# Point Mutations in a Helical Minibinder against a Gcp-like Domain-Containing Protein

The target is a Gcp-like domain-containing protein from Mollicutes; the sequence shown may be one domain of it.

Target sequence: MNLFIDTTNWKLIYLLEKDNQIIDSLIILNNKKLSDIAILKLEEFLKNNNLTLNDLKAFYLTIGPGSYTGVRVGLTIVKTLKVLNNNFDVFIINSLLYQAGSNKIISCIDARSNKYYVSVYNNAKQLLDISLIDQDQINNLINQYQDYKLVNDYQFDYLKHYLDLKKHFIKIDDDNKLNPLYIKSFI

Starting minibinder sequence: DEELERKIARALRKIHLEIMKEFKKVDGFESEKEVEKRLLKELKKDLDKIFEEHEKKERRKRQ

Structure prediction before any mutation:
Amino acid sequence: MNLFIDTTNWKLIYLLEKDNQIIDSLIILNNKKLSDIAILKLEEFLKNNNLTLNDLKAFYLTIGPGSYTGVRVGLTIVKTLKVLNNNFDVFIINSLLYQAGSNKIISCIDARSNKYYVSVYNNAKQLLDISLIDQDQINNLINQYQDYKLVNDYQFDYLKHYLDLKKHFIKIDDDNKLNPLYIKSFI
Amino acid sequence: DEELERKIARALRKIHLEIMKEFKKVDGFESEKEVEKRLLKELKKDLDKIFEEHEKKERRKRQ
């Protein structure tokens, strides 16, 4: 059994998966209290599926960009579970790629203050380093990538994108490397 | 053991919530790492105690 966790963008997403099939999902939209409920909801989700932590062989996790608190909720869940039991693998992906799926996408996540975290993807291949840009710079990307769809609302098929991208997650063997995504600012 | 599972779940939730609360009080990645290190060490201590108490219970049942 594998568990996917995304808490990065004001949503709680748990996907239970085995052999590339979604067994169950829990999706809670637009919740600002994710830190209060996330581990309780995980306990309920596993219990409803007659599972314990020992039944999970791998965690698949998004590491941002997203809300400051939201990115850290998912990371902290995995880190606390590693203290209890370290018999599972950890795989990570960024939230911009998760939003893009396997499509041709200009992927944007609101960074507040009229700024966006942005990258460009074609079939999970990153074409542009992830960066923080001003809203008016997005038009330049649209002009440069004319056959790409702009997505900026974190609304997509959460189950399909996970399954399509599963092979593109990166395994983390060193706990010191399990960190929020660092985004370099060119100021 | 349902009692054991409840104690483990409570310890995990307590520490997770405390880490998230402490993140709001500190500034910067390195300070967050210090919070995590301290509180995850506390979690380990709490879990060791829970398992030790459970082991003593199971030995008494076998005697």

Every structure and every effect on binding described here is computed with a predictive model, and none has been measured.

## 1. L47F

The first reference is the starting design. L47 lies in the binder's second helix, where its side chain rests against V83 and L84 of the target. The mutation L47F replaces this leucine with a larger, aromatic residue. Set against the reference, the L47F variant is predicted to be inferior in its binding to the target. The reference is therefore unchanged.

F47 still reaches V83 and L84, while small shifts occur in helix 1: L12 exchanges L84 for L81, and H16 loses S35 and I77 but gains V73. Since the direct contacts are kept, a likely reason is that the bulkier ring fits this site less comfortably than leucine does.

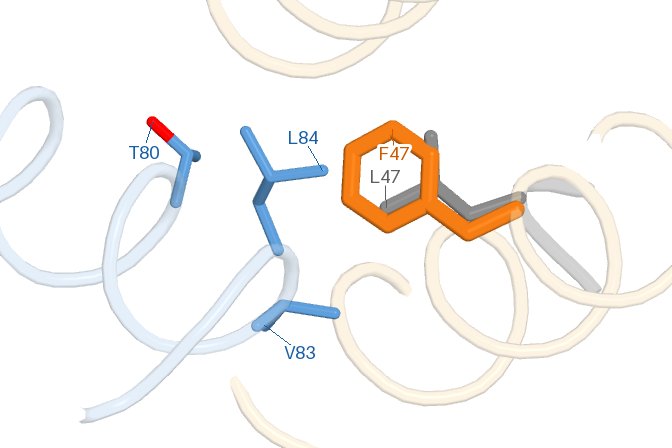
Close-up of L47F with target residues T80, V83 and L84; the old side chain is gray, the new one orange and the target's residues blue. Dashes in these pictures mark polar contacts in a single prediction; some don't hold up in repeat predictions, and the text doesn't count them.

## 2. L12I

L12 sits in helix 1 and contacts T80 and L84 of the target. The mutation L12I keeps the side chain aliphatic and equal in size, but moves its branch point closer to the backbone. After L12I, the predicted affinity for the target is higher. The mutation is carried forward, and the starting design with L12I becomes the reference.

I12 now lies against L81 and L84. Nearby, R13 forms a salt bridge with the target's E43 and M20 gains T76, although H16 loses S35. The change of shape probably suits this greasy surface, but the neighbouring shifts may contribute as well.

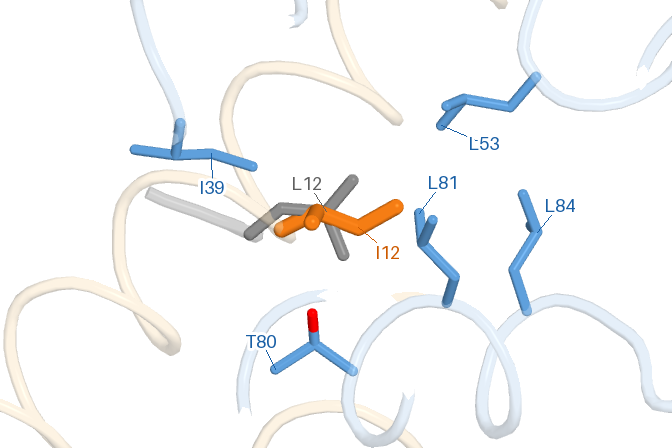
Close-up of L12I with target residues I39, L53, T80, L81 and L84.

## 3. L43A

L43, in helix 2, packs against T80 and V83 of the target. The mutation L43A cuts the side chain back to a single methyl group. If L43A is tested, the model expects it to come out far behind the reference, which stays as it was.

A43 makes only marginal contact with V83, and I12 picks up T80 without making good the deficit. The plausible reason is lost hydrophobic contact: alanine is too small to fill the space that leucine occupies.

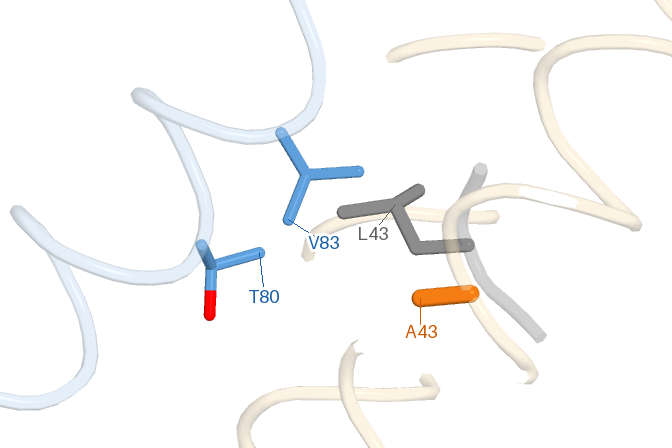
Close-up of L43A with target residues T80 and V83.

## 4. L47V

This mutant returns to L47, which in the reference contacts V83 and L84. The mutation L47V shortens the side chain while keeping it hydrophobic. After L47V, the binder is predicted to hold on to the target more loosely than the reference does, and the mutation is not kept.

V47 retains L84 but loses V83, and the neighbouring F51 loses its own contact with L84. Valine is probably too short here. Together with L47F, this suggests that the position favors leucine's size over both a smaller and a larger hydrophobic residue.

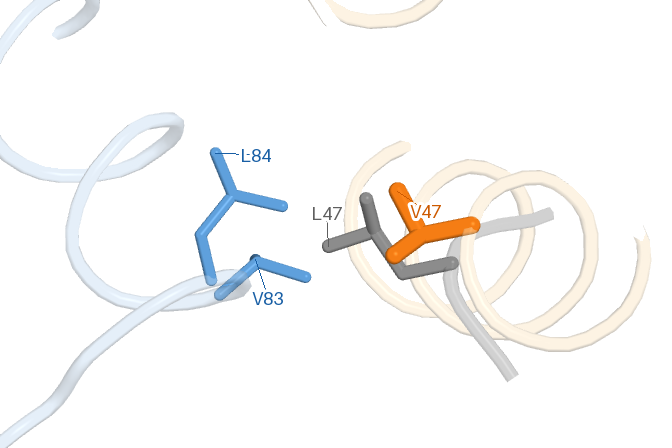
Close-up of L47V with target residues V83 and L84.

## 5. R13N

R13, in helix 1, lies against I39 and L40 of the target and forms a salt bridge with the target's E43. The mutation R13N removes the positive charge and shortens the side chain. If R13N is made, the binder is predicted to bind the target about equally well. The reference remains the design with L12I alone.

N13 keeps I39 and L40 but gives up the salt bridge. Elsewhere, M20 exchanges T76 for T69, and I12 loses L81. The salt bridge with E43 therefore seems to add little to the predicted binding.

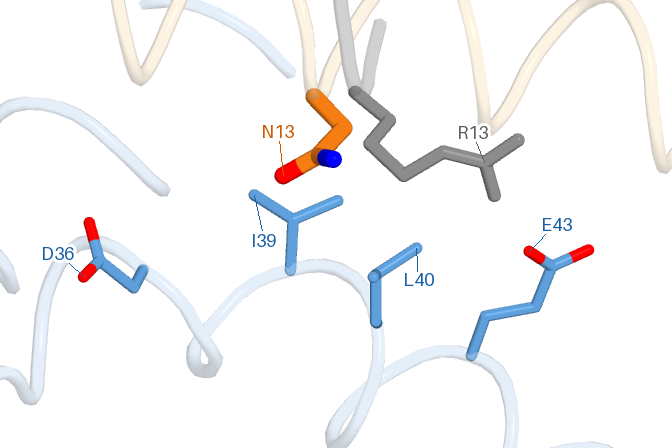
Close-up of R13N with target residues D36, I39, L40 and E43.

## 6. F23Y

F23, towards the end of helix 1, packs against the target's R72. The mutation F23Y keeps the aromatic ring and adds a hydroxyl group. For the F23Y variant, predicted affinity for the target rises relative to the reference. The mutation is carried forward, so the reference now holds L12I and F23Y.

Y23 touches R72 just as F23 does, and E32 in helix 2 no longer packs against that arginine. These contacts do not explain the gain. One possibility is that the more polar ring is better suited to a charged neighbour.

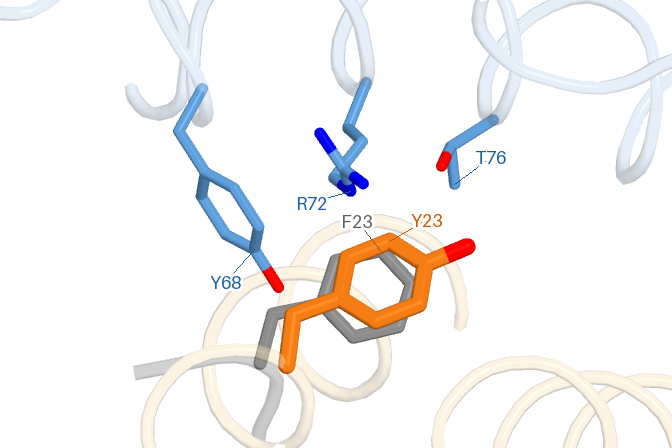
Close-up of F23Y with target residues Y68, R72 and T76.

## 7. A9F

A9, in helix 1, makes only slight contact with the target's E43. The mutation A9F puts a large aromatic side chain in place of a methyl group. Set against the reference, the A9F variant is predicted to be superior in its binding to the target. It is carried forward, and the reference now holds L12I, F23Y and A9F.

F9 reaches L42, E43 and L53 of the target. The surroundings change too: E5 contacts T52 and its side chain hydrogen-bonds to the backbone of L53, while the side chain of R13 hydrogen-bonds to the backbone of D36. The likeliest reason is the new hydrophobic contact with the two leucines, although the changes at E5 and R13 may also help.

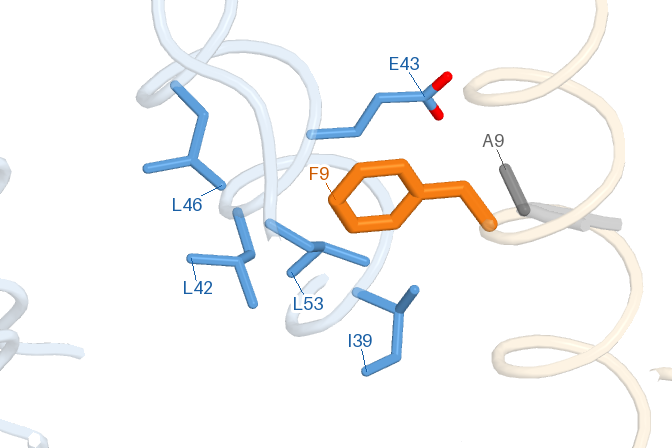
Close-up of A9F with target residues I39, L42, E43, L46 and L53.

## 8. F29Q

F29, in helix 2, contacts N179 in a loop of the target. The mutation F29Q replaces the aromatic ring with a polar, uncharged side chain. After F29Q, the predicted affinity for the target is about the same, and the reference is retained.

Q29 makes only faint contact with R72, N179 and P180. The binder's K33 also no longer sits close to K79, a target residue of like charge. The ring's single contact with N179 probably contributes little, so losing it costs little.

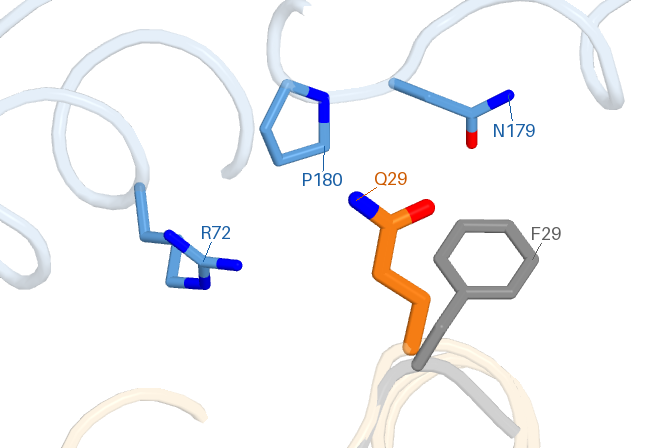
Close-up of F29Q with target residues R72, N179 and P180.

## 9. L43D

L43 again packs against T80 and V83 in the reference. The mutation L43D introduces a shorter side chain that carries a negative charge. If L43D is tested, it is expected to come out far behind the reference, which does not change.

D43 has no lasting contact with the target. I12 and I15 in helix 1 both gain T80, evidently without compensating. A charged group is poorly suited to a site beside V83, and aspartate also lacks leucine's hydrophobic bulk.

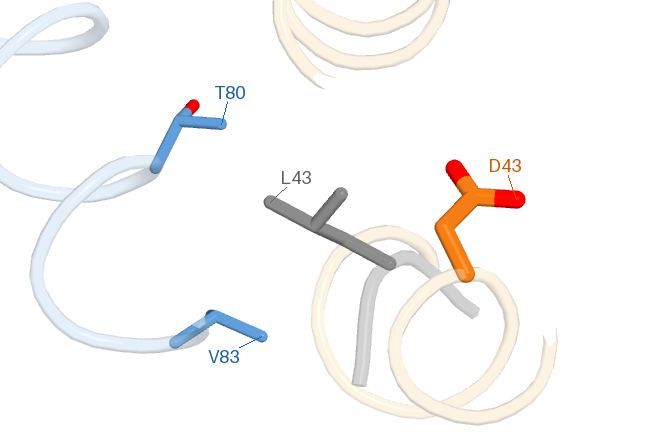
Close-up of L43D with target residues T80 and V83.

## 10. E5Y

E5, near the start of helix 1, packs against T52 of the target, and its side chain hydrogen-bonds to the backbone of L53. The mutation E5Y exchanges the negative charge for an aromatic ring with a hydroxyl group. After E5Y, the binder is predicted to hold on to the target about as tightly as the reference does, so the reference stands.

Y5 still contacts T52 and forms a hydrogen bond with N54 in place of the one to L53; I12 also gains L81. One polar interaction replaces another, which may be why the two designs come out level.

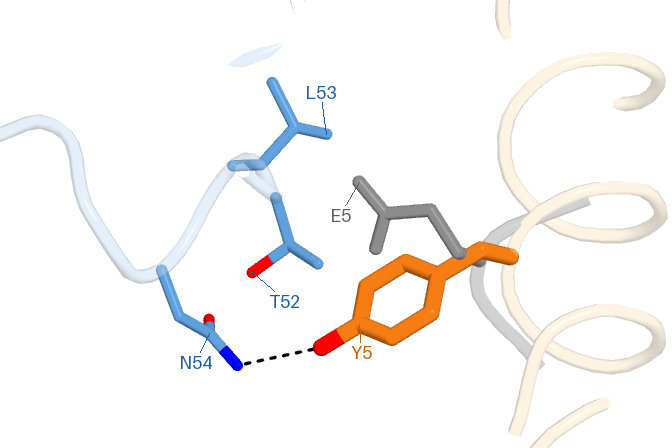
Close-up of E5Y with target residues T52, L53 and N54.

## 11. F29L

F29 has N179 as its packing partner in the reference. The mutation F29L keeps a hydrophobic side chain but removes the ring. If F29L is made, the binder is predicted to bind the target about equally well, and the reference is unchanged.

L29 only grazes N179 and P180. K33 moves out of the vicinity of K79, and its side chain hydrogen-bonds to the backbone of N176. As with F29Q, the result suggests that the aromatic contact at this edge has little weight.

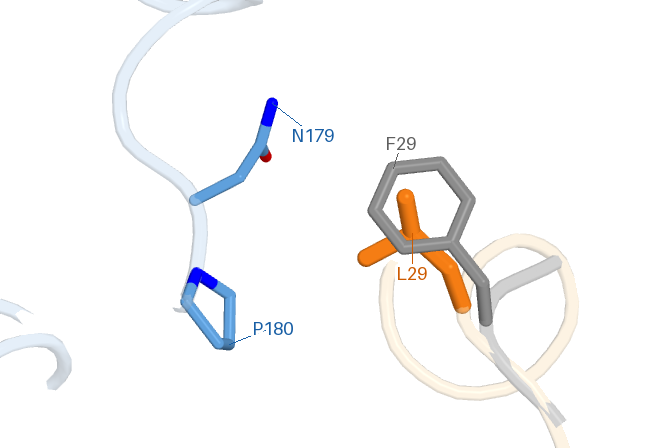
Close-up of F29L with target residues N179 and P180.

## 12. M20L

M20, in helix 1, packs against S35, T69, R72 and V73 of the target. The mutation M20L substitutes a branched hydrophobic side chain for a flexible, unbranched one. For the M20L variant, predicted affinity for the target stays about level with the reference, which is kept.

L20 retains S35, R72 and V73 and loses only T69. Both residues are hydrophobic and similar in size, which probably explains why the exchange is tolerated.

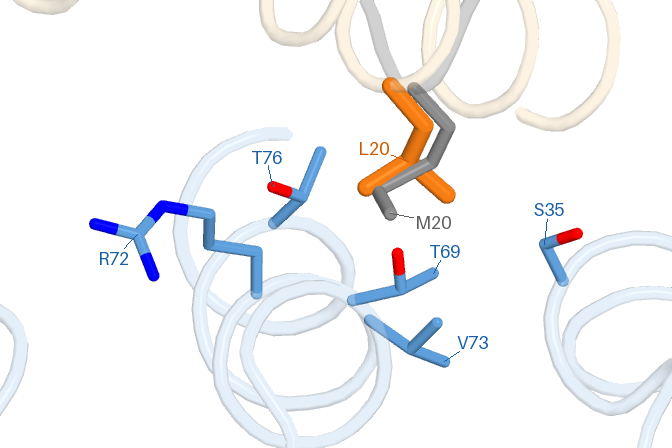
Close-up of M20L with target residues S35, T69, R72, V73 and T76.

## 13. E2Q

E2, at the beginning of helix 1, forms a salt bridge with K47 of the target. The mutation E2Q removes the charge while leaving the side chain nearly the same size. Set against the reference, the E2Q variant is predicted to be all but indistinguishable in its binding to the target. The reference is retained.

Q2 has no lasting contact with the target. The salt bridge with K47 therefore appears to contribute little to the predicted binding.

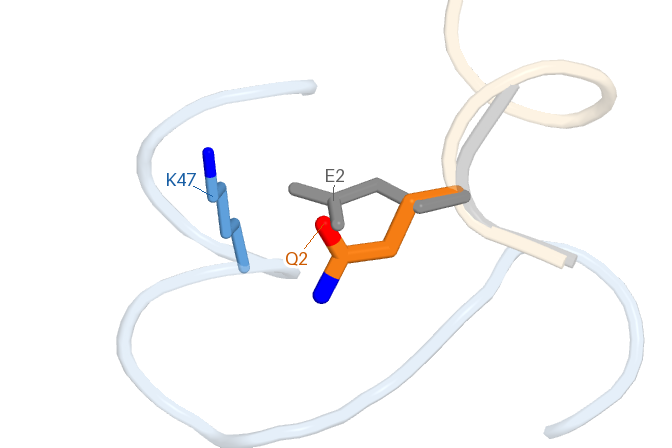
Close-up of E2Q with target residue K47.

## 14. R13N

The R13N mutation is made again, now in the presence of F23Y and A9F. In this reference, R13 packs against I39 and L40, and its side chain hydrogen-bonds to the backbone of D36. After R13N, the predicted affinity for the target is again about the same, and the reference does not change.

N13 keeps I39 and L40 but loses the hydrogen bond to D36, while the side chain of H16 gains one to the backbone of S35. The retained packing may be enough to keep binding level in both backgrounds.

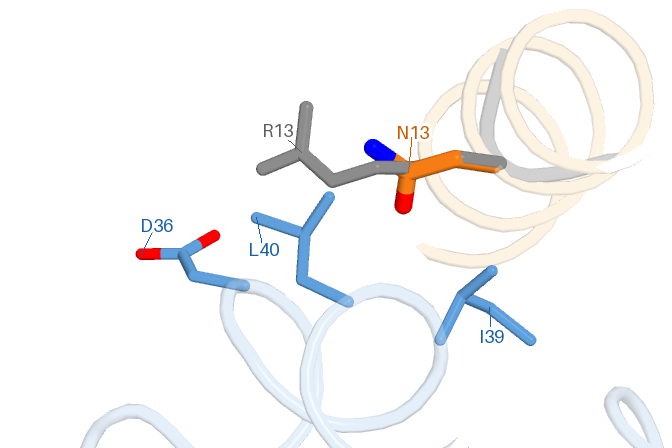
Close-up of R13N with target residues D36, I39 and L40.

## 15. E2M

E2 still forms its salt bridge with the target's K47. The mutation E2M replaces the charged side chain with a hydrophobic one. If E2M is tested, it is expected to come out about level with the reference, which is kept.

M2 packs against K47, so contact persists without the opposite charge. Since Q2 fares equally well with no lasting contact, this position seems to make few demands.

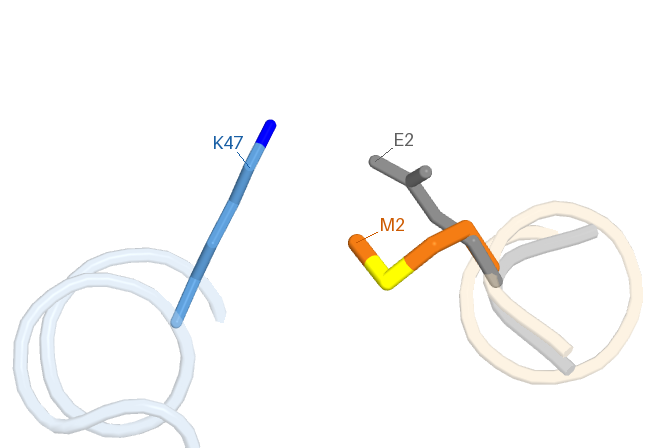
Close-up of E2M with target residue K47.

## The final design and what the target favors

The best design overall is the starting sequence with L12I, F23Y and A9F, and its predicted binding is far better than that of the starting design.

Final minibinder sequence: DEELERKIFRAIRKIHLEIMKEYKKVDGFESEKEVEKRLLKELKKDLDKIFEEHEKKERRKRQ

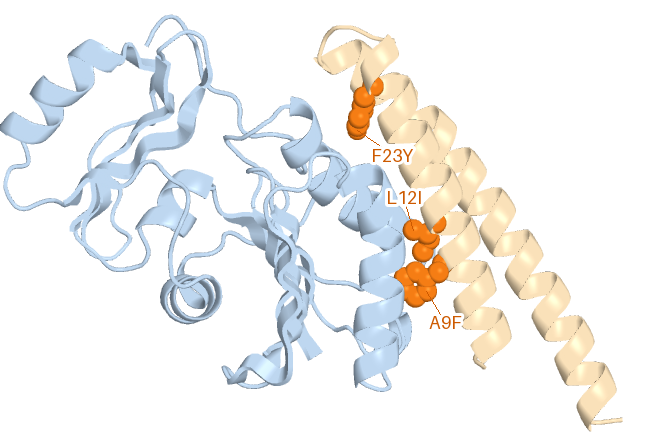
The whole final complex, with the target in pale blue, the binder in pale orange and the side chains that differ from the start as orange spheres.

The predictions favor a binder that covers the target's hydrophobic surface with well-sized side chains. In helix 2, position 43 is the most sensitive of those tested: leucine is strongly preferred beside T80 and V83, and both alanine and aspartate are to be avoided. Position 47 also favors leucine, since valine and phenylalanine are both predicted to weaken binding.

In helix 1, isoleucine is preferred to leucine at position 12, and phenylalanine to alanine at position 9, where it reaches L42 and L53. Tyrosine is preferred to phenylalanine at position 23, though the contacts leave the reason open.

Other positions are more permissive. Position 2 accepts glutamate, glutamine or methionine; position 5, glutamate or tyrosine; position 13, arginine or asparagine; position 20, methionine or leucine; and position 29, phenylalanine, glutamine or leucine. A salt bridge or hydrogen bond at the edge is thus no guarantee of stronger predicted binding. The final model also shows E32 and E36 paired with the target's R72 and K79, and L40 packed against K79, T80 and V83, but no mutation tests these residues, so their importance remains open.